# Nanobody substitutions against the copper chaperone CopZ

H15 is the residue to look at first. On the target, the copper chaperone CopZ from Halobacteroidaceae, it lies between two cysteines, C13 and C16, in the motif with which such proteins carry copper. Around it the surface is uneven. G10 and S12 are small loop residues, A18, S22 and A23 give a helix face with little bulk, and Y65 adds an aromatic ring. E59 and E66 bring negative charge. A binder here needs side chains that fit closely and can satisfy polar groups.

Target sequence: MRTETFEVKGMSCQHCKAAVKSALENVKGVEEARVNLEMGKVEVKFNKDESKLDKLKDEVRAAGYEVS

The binder is a nanobody, numbered straight along its chain rather than by an antibody scheme.

Starting nanobody: QVKLEESGGGLVQAGGSLRLSCAASERNGGISQMAWFRQAPGAEREFVAVIIWSSGRTYYADSVKGRFTISRDNAKVTVYLQMNNLKREDTAVYFCAVAVMSRRGGETTYDEYWGQGTQVTVSS

A model of the two together, with the target as the first chain:
């Protein structure tokens, strides 16, 4: 299992947090996602053999948020 | 200000279905997402479903996946929640919520607006 943290812009509300968390946790290999609204960061714990960080970032972009 | 008007709640037998509606009836520019949350007595409010307004992508809580479907009508600025195969644990007040994009100092942020809630009661 691997834990990565990345920045996400535009997360300013509880809906945003729920959407991002759900989008990430629905990806195969993701065990848990934690969203920090104040810092604009997302921490994700995932199986590197089943998923990759770039793919997880793309899921967040598809949910409508900017990922740097 | 965004005004949300929920409807469709009620009493239903276990295994039954209900369809909730939520219309944004005032200013509707900048809507980013519409969502459903629920709160059972003595519990914390929990996420149920969300639809991303621009793309139509949907996400669900695990507890309702395969049973609930969120959908929208863009022209009416209305979101729906189709609830099938209802269980006693689905009993709660269901809240519609909307995230509205706003700009502050050149940054995009989102403001939250909540409906009053509609009671869904599932009897055995």

None of this was measured: the structures and the effects on binding are credible, but they are only computed. The starting nanobody could not be placed on CopZ with any confidence, so its contacts are unknown. Each variant below was compared with the incumbent, the best design up to that point.

## 1. I52L/V98E/E112Y/Y113S

When I52L in CDR2 and V98E, E112Y and Y113S in CDR3 were introduced together, the complex with CopZ was predicted to be weaker. Neither the incumbent nor the variant had a dependable pose, so no contact could be credited or blamed. The set added a negative charge at 98, removed one at 112 and took away an aromatic ring at 113. Any of these might have mattered. The starting design remained the incumbent.

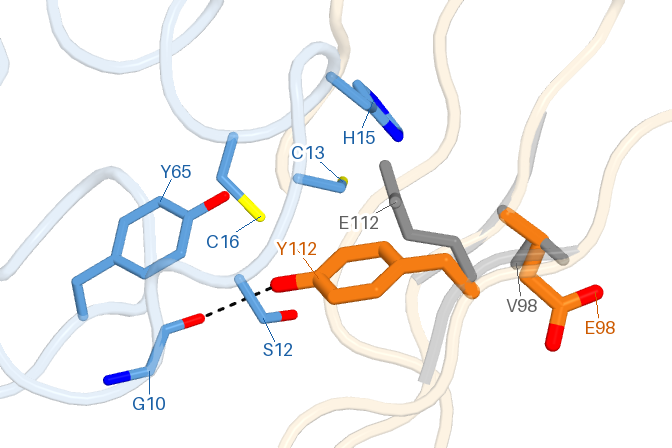
Old side chains in gray and new ones in orange for E112Y and V98E, with the old binder laid onto the new pose and target residues G10, S12, C13, H15, C16 and Y65 in blue. Here and below, any dashes link polar atoms that lie close in one sampled model; only those that persist from model to model count as bonds in the text.

## 2. I52L/R57M/Y110S/Y113S

As long as I52L and R57M in CDR2 and Y110S and Y113S in CDR3 were included, the binder was expected to underperform the incumbent. Again neither design settled into a trustworthy position. Two tyrosines became serines, and losing so much aromatic surface from CDR3 may have hurt, though the four changes cannot be separated. The starting design was kept.

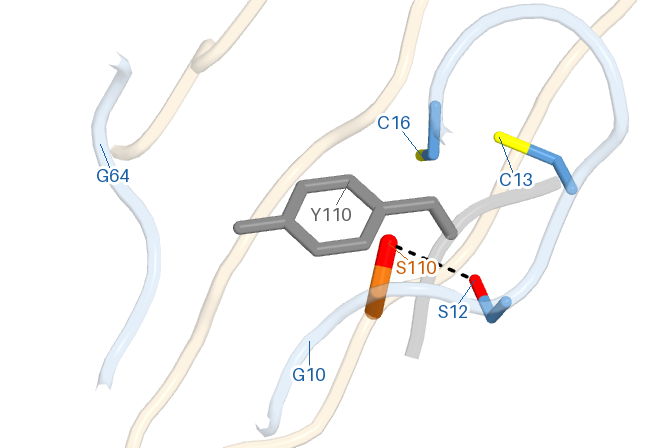
Close-up of Y110S with target residues G10, S12, C13, C16 and G64.

## 3. R57Y/V98A/T108I/Y110W

The predicted effect of R57Y in CDR2 with V98A, T108I and Y110W in CDR3, judged against the incumbent, was a reduction. This set went the other way at position 110, enlarging the aromatic ring instead of removing it. It also replaced the polar T108 with a greasy, branched isoleucine. With no reliable pose before or after, the contacts did not show which change was at fault. The starting design stayed in place.

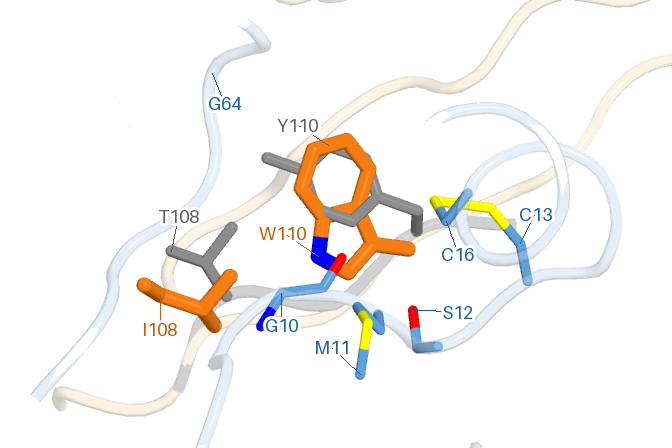
Close-up of Y110W and T108I with target residues G10, M11, S12, C13, C16 and G64.

## 4. Y59R/E107W

With Y59R in CDR2 and E107W in CDR3 on the binder, binding was predicted to be down against the incumbent. The first substitution exchanged an aromatic ring for a positive charge, and the second a negative charge for a large aromatic. Neither residue had an established partner on CopZ in either model, so the contacts left the result unexplained. The starting design was still the one to beat.

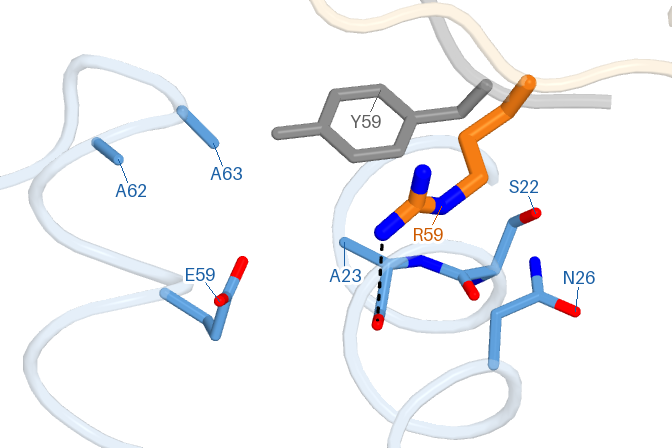
Close-up of Y59R with target residues S22, A23, N26, E59, A62 and A63.

## 5. A97S/Y110H

When A97S and Y110H, both in CDR3, were introduced, the complex was predicted to be tighter, and it now had interpretable contacts. S97 hydrogen-bonded to the target's H15 through its backbone and also through a second hydrogen bond. H110 lay against G10, C16 and Y65, while its backbone hydrogen-bonded to S12. Histidine is aromatic but smaller and more polar than tyrosine or tryptophan, which probably suited this tight, mixed surface. The two changes arrived together, so neither can claim the gain alone. Both were carried forward.

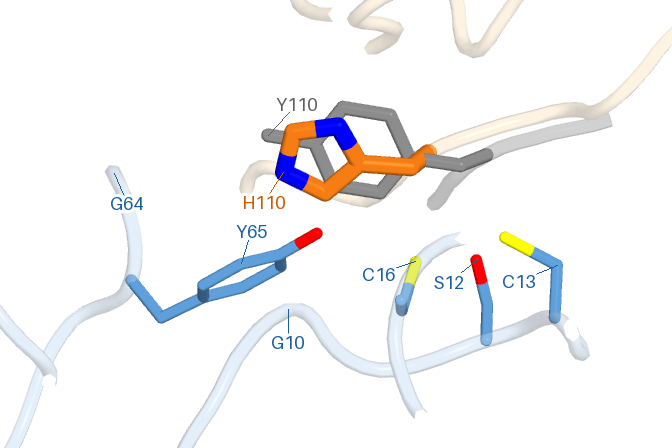
Close-up of Y110H with target residues G10, S12, C13, C16, G64 and Y65.

## 6. Y59N/S97A/A99V

As long as Y59N in CDR2 and S97A and A99V in CDR3 were included, the binder was expected to underperform the incumbent. In the incumbent, Y59 rested on S22 and A23 of the target helix, S97 hydrogen-bonded to H15, and A99 sat against H15. None of these contacts could be relied on in the variant. Asparagine has no aromatic ring to cover the helix, and alanine has no hydroxyl to offer H15, so both may have contributed. The incumbent kept Y59, S97 and A99.

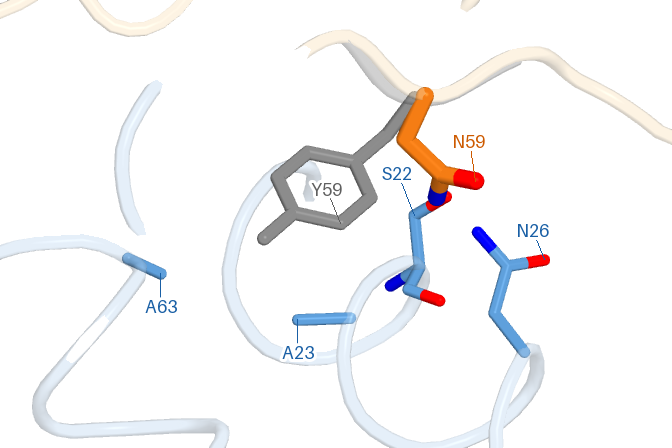
Close-up of Y59N, the variant laid onto the earlier design's pose, with target residues S22, A23, N26 and A63.

## 7. G29P/T108M

The predicted effect of G29P in CDR1 and T108M in CDR3, judged against the incumbent, was an improvement. Position 29 had no lasting contact with CopZ before or after. At 108, threonine had only grazed G10, whereas methionine lay against both G10 and E66, probably because its longer, nonpolar chain covered more of the surface. Elsewhere, the binder's Y59 reached N26 and hydrogen-bonded to E59, and R103 formed a salt bridge with E66. A35 lost its contact with H15. Both substitutions were carried forward, their separate shares unknown.

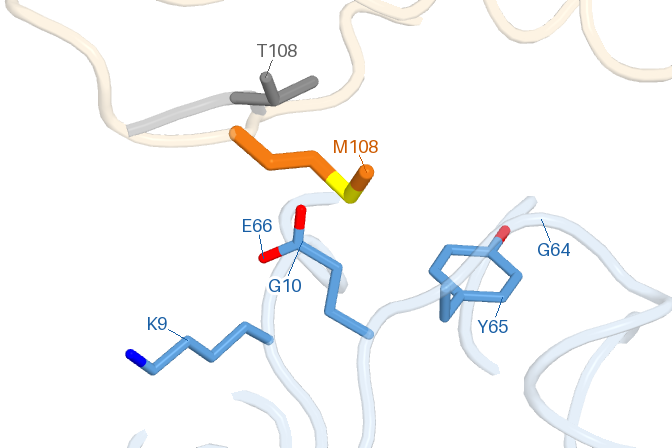
Close-up of T108M with target residues K9, G10, G64, Y65 and E66.

## 8. S97R/A99R/M108R

With the three CDR3 substitutions S97R, A99R and M108R on the binder, binding was predicted to be far down against the incumbent. The small S97 and A99 had both met H15, and M108 had covered G10 and E66. With arginine at all three positions, the pose could no longer be trusted. Three large positive charges probably crowded and repelled one another, and the negative E66 near position 108 did not compensate. The incumbent stood.

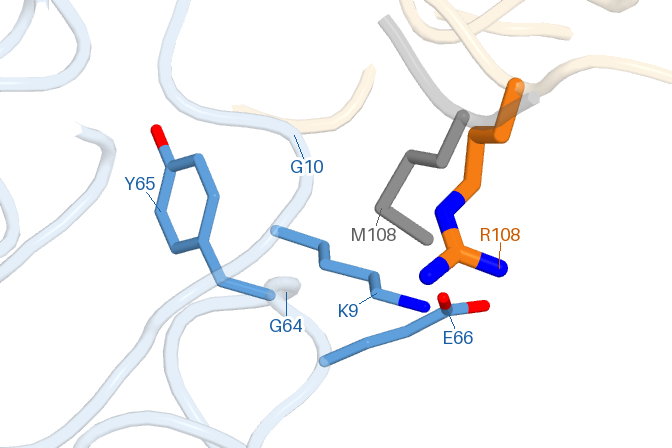
Close-up of M108R, the variant laid onto the earlier design's pose, with target residues K9, G10, G64, Y65 and E66.

## 9. Y59R/S97K/E112G

When Y59R in CDR2 and S97K and E112G in CDR3 were introduced, the complex was predicted to be far weaker. The incumbent's Y59 covered S22, A23 and N26 and hydrogen-bonded to E59. Its S97 hydrogen-bonded to H15, and its E112 touched C13 while its side chain hydrogen-bonded to the backbone of H15. No dependable contact remained at any of the three. Glycine has no side chain with which to replace E112's, a likely part of the loss. All three substitutions were dropped.

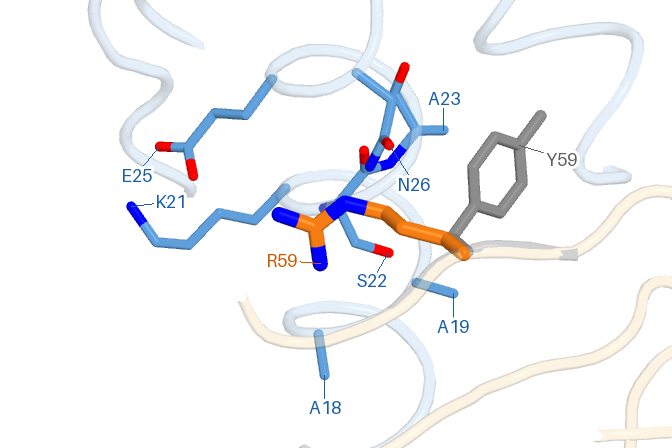
Close-up of Y59R, the variant laid onto the earlier design's pose, with target residues A18, A19, K21, S22, A23, E25 and N26.

## 10. T109R/H110F

As long as T109R and H110F, neighbors in CDR3, were included, the binder was expected to underperform the incumbent. T109 had hydrogen-bonded to S12, but R109 only grazed it. F110 kept the backbone hydrogen bond to S12 and the contact with C16, and it lay against G10. It lost the side-chain hydrogen bond to G10's backbone and the contact with Y65. Phenylalanine keeps a ring but cannot hydrogen-bond through it as histidine can, a plausible cost. Y59 also lost N26 and E59, while A35 regained H15. The incumbent kept T109 and H110.

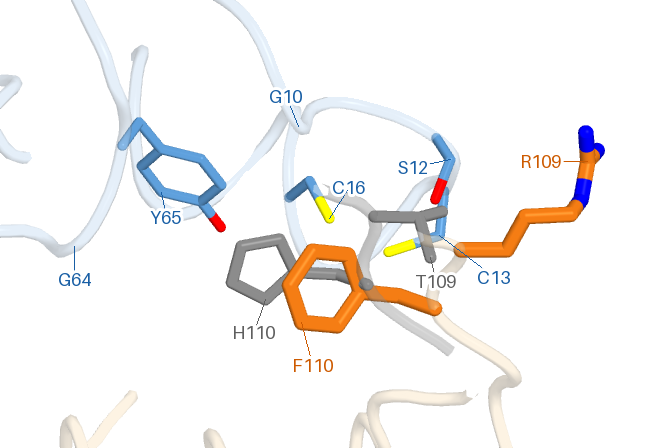
Close-up of H110F and T109R with target residues G10, S12, C13, C16, G64 and Y65.

## 11. M108K/T109S

The predicted effect of M108K and T109S, both in CDR3, judged against the incumbent, was a reduction. S109 preserved the hydrogen bond to S12. K108 still lay against E66 but lost G10, and the salt bridge between the binder's R103 and E66 disappeared. The new positive charge may have competed with R103 for E66. Extra contacts with H15 from A35, F37 and E112 did not make up the difference. M108 and T109 were retained.

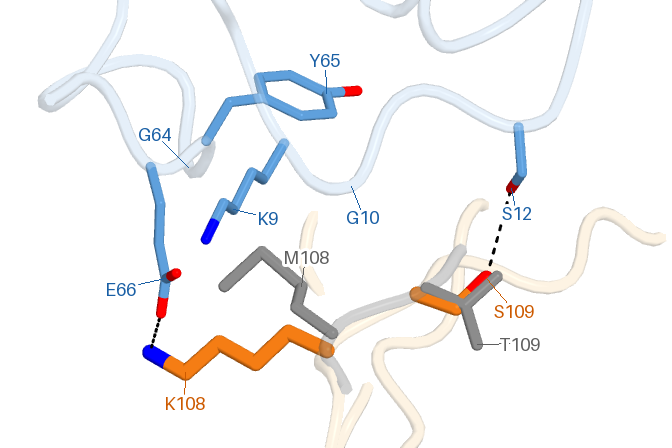
Close-up of M108K and T109S with target residues K9, G10, S12, G64, Y65 and E66.

## 12. V98S/M101T/R103Y

With V98S, M101T and R103Y in CDR3 on the binder, binding was predicted to be up against the incumbent. The contacts did not readily explain it. R103's salt bridge with E66 gave way to a glancing touch from Y103, and Q33 lost its contact with Y65. Position 98 grazed H15 both before and after, and position 101 had no lasting target contact. The one gain was H110 lying against G10 again. All three substitutions were carried forward as a group.

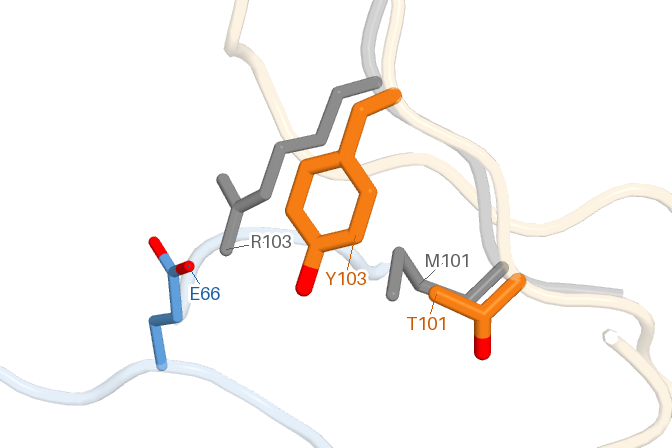
Close-up of R103Y and M101T with target residue E66.

## 13. N28T/G30S/I31L/A99T

When N28T, G30S and I31L in CDR1 and A99T in CDR3 were introduced, the complex was predicted to be tighter. The three CDR1 positions had no lasting contact with CopZ in either model. T99 stayed against H15, as A99 had, and the framework residue F37 now met H15 too. Threonine is only modestly larger than alanine, so it could probably fill space there without crowding. The gain still belongs to the set, and all four were carried forward.

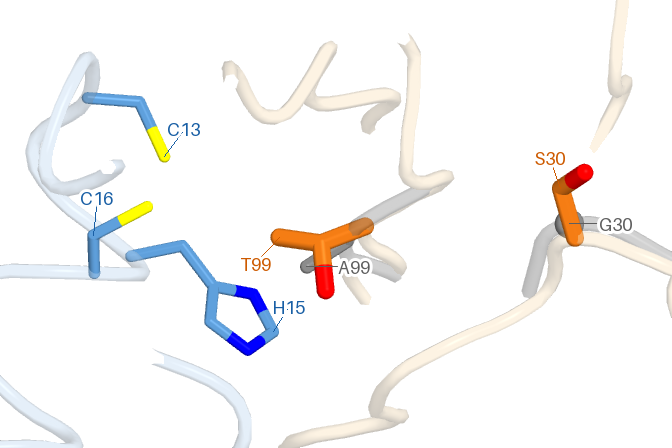
Close-up of A99T and G30S with target residues C13, H15 and C16.

## 14. Q33S/E112S

As long as Q33S in CDR1 and E112S in CDR3 were included, the binder was expected to underperform the incumbent. Q33 had hydrogen-bonded to H15 and Y65, and its side chain to the backbone of A63. S33 kept only the bond to H15. S112 stayed against C13 but lost E112's side-chain hydrogen bond to the backbone of H15. Serine is shorter than either residue and probably could not reach as many partners. M108 also lost G10, and T109 lost its hydrogen bond to S12, outweighing new contacts with H15 from A35 and S97. Q33 and E112 were kept.

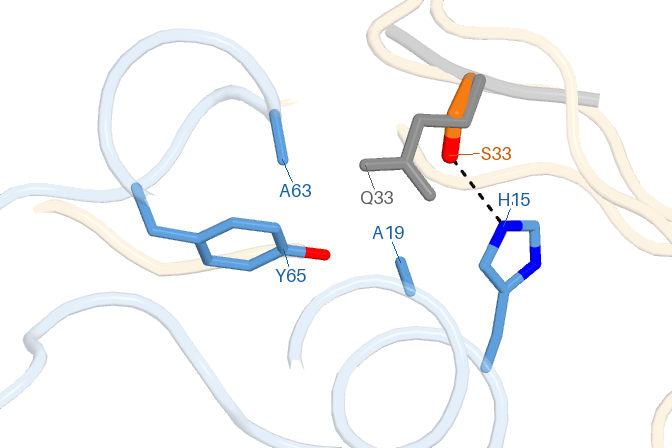
Close-up of Q33S with target residues H15, A19, A63 and Y65.

## 15. S32R/M34R

The predicted effect of S32R and M34R, both in CDR1, judged against the incumbent, was a large reduction. The original residues did little directly: S32 grazed A63 and M34 grazed H15. With two arginines, however, the pose became unreliable. Two bulky positive charges beside Q33 probably disturbed a close-fitting part of the interface. The incumbent kept S32 and M34.

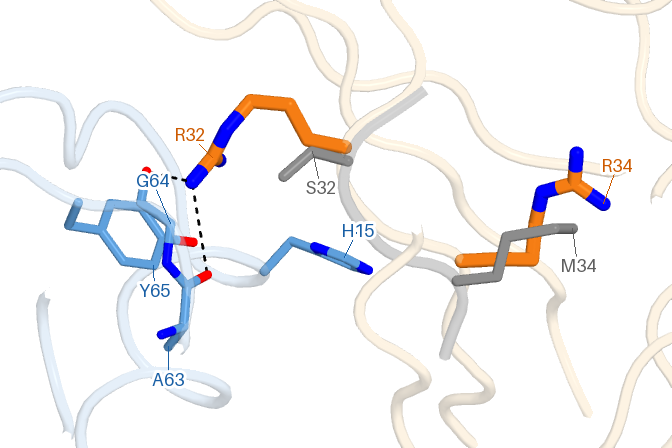
Close-up of S32R and M34R with target residues H15, A63, G64 and Y65.

## 16. Y59M/S97T

With Y59M in CDR2 and S97T in CDR3 on the binder, binding was predicted to be far down against the incumbent. T97 preserved the hydrogen bond to H15. At 59, tyrosine had covered S22, A23, N26 and E59 and hydrogen-bonded to E59, whereas methionine held only S22 and A23. Methionine has neither the ring nor the hydroxyl, which points to position 59 as the likelier source of the loss, although the pair was not separated. Y59 and S97 remained.

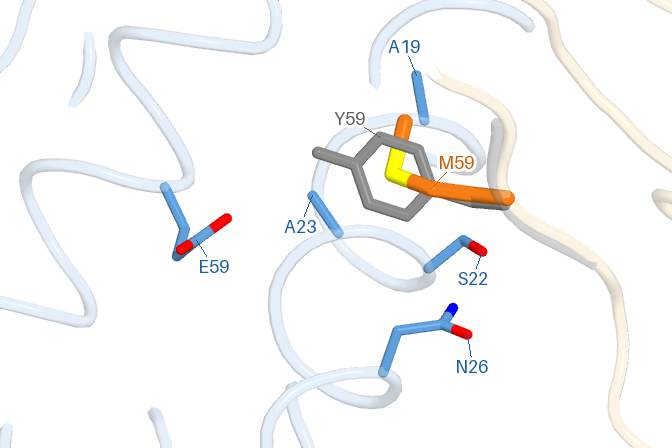
Close-up of Y59M with target residues A19, S22, A23, N26 and E59.

## 17. S102V

When S102V in CDR3 was introduced, the complex was predicted to be tighter. This was a single substitution, so the gain belongs to it alone. Yet position 102 had no lasting contact with CopZ before or after, and no other contact changed. An effect on the shape of the loop is possible, but nothing in the interface demonstrates it. V102 was carried forward.

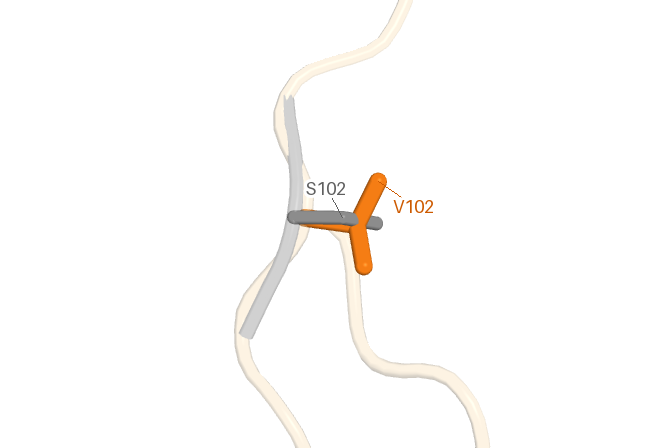
Close-up of S102V, with no target residue close enough to be drawn.

## 18. T109Y

As long as T109Y in CDR3 was included, the binder was expected to track the incumbent closely. T109 had hydrogen-bonded to S12, while Y109 lay against the same residue without that bond. The larger aromatic surface probably offset the lost polar contact. With no predicted advantage, the substitution was not adopted, and T109 stayed.

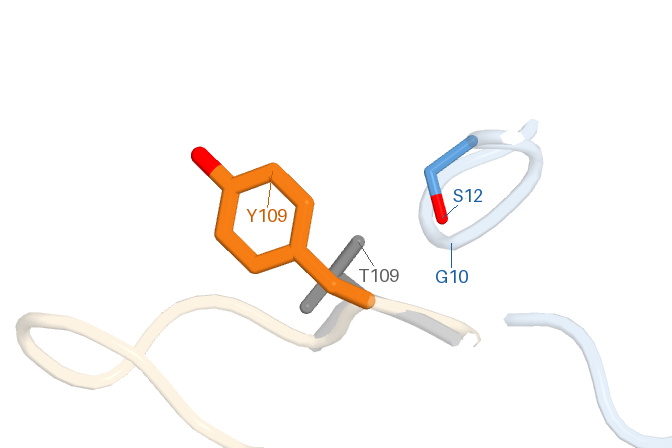
Close-up of T109Y with target residues G10 and S12.

## 19. L31F/Q33M/I52V/T109D

The predicted effect of L31F and Q33M in CDR1, I52V in CDR2 and T109D in CDR3, judged against the incumbent, was a large reduction. M33 touched H15, A19 and Y65 but made none of Q33's hydrogen bonds, which methionine's side chain is poorly suited to replace. V52, one carbon shorter than isoleucine, only grazed A63. D109 kept the bond to S12, and position 31 had no lasting contact. F37 lost A18, R57 lost A62, and Y59 lost its hydrogen bond to E59. New contacts with H15 from A35 and E112 did not compensate. None of the four was adopted.

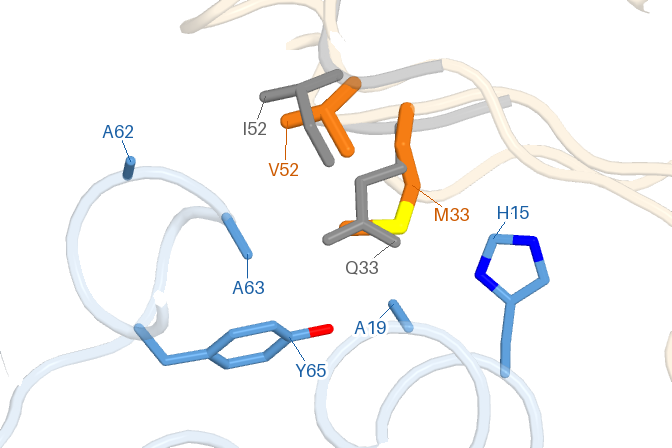
Close-up of Q33M and I52V with target residues H15, A19, A62, A63 and Y65.

## The final design

The overall best was the incumbent from S102V, predicted to bind far better than the starting nanobody and modelled with a confident interface.

Final nanobody: QVKLEESGGGLVQAGGSLRLSCAASERTPSLSQMAWFRQAPGAEREFVAVIIWSSGRTYYADSVKGRFTISRDNAKVTVYLQMNNLKREDTAVYFCSSTVTVYRGGEMTHDEYWGQGTQVTVSS

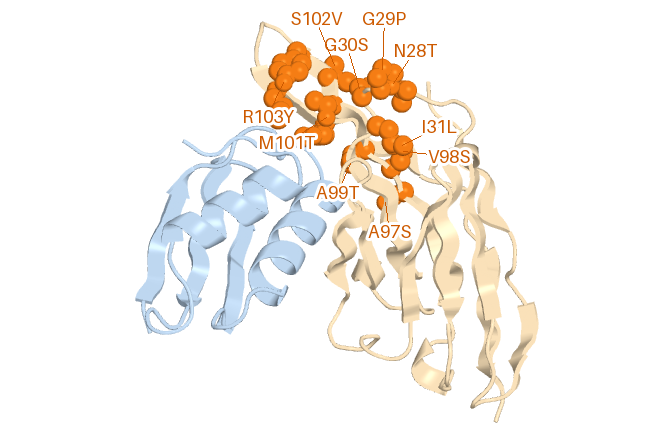
The whole final complex, with the target in pale blue, the binder in pale orange and the side chains that differ from the start as orange spheres.

## What this target wants from a binder

The predictions favor small hydroxyl-bearing residues facing H15. S97 hydrogen-bonds to it and T99 lies against it, while variants carrying arginine or lysine at 97 fared far worse. Q33 adds a longer polar side chain that reaches H15, Y65 and the backbone of A63. Variants with serine or methionine there lost most or all of those hydrogen bonds.

Along the helix, the predictions favor tyrosine at 59, with its ring over S22, A23 and N26 and a hydrogen bond to E59. Arginine, asparagine and methionine all appeared in losing variants, though always with other changes. Nearby, I52 covers A63, and R57 pairs its positive charge with E59.

At the loops, histidine at 110 combines a ring with polar character beside G10, C16 and Y65. Serine, tryptophan and phenylalanine came in losing sets. Methionine at 108 covers G10 and E66, and lysine or arginine there did not turn E66's charge into a predicted gain. Position 109 is more forgiving, since threonine and tyrosine were predicted to be equivalent. E112 is worth keeping beside C13, as variants that replaced it all fared worse.

What to avoid, on these predictions, is adding positive charge near H15 or trimming the side chains that reach several target residues. Most of these lessons come from grouped changes and deserve testing one at a time. S102V, which helped alone without touching CopZ, is a reminder that visible contacts do not explain everything.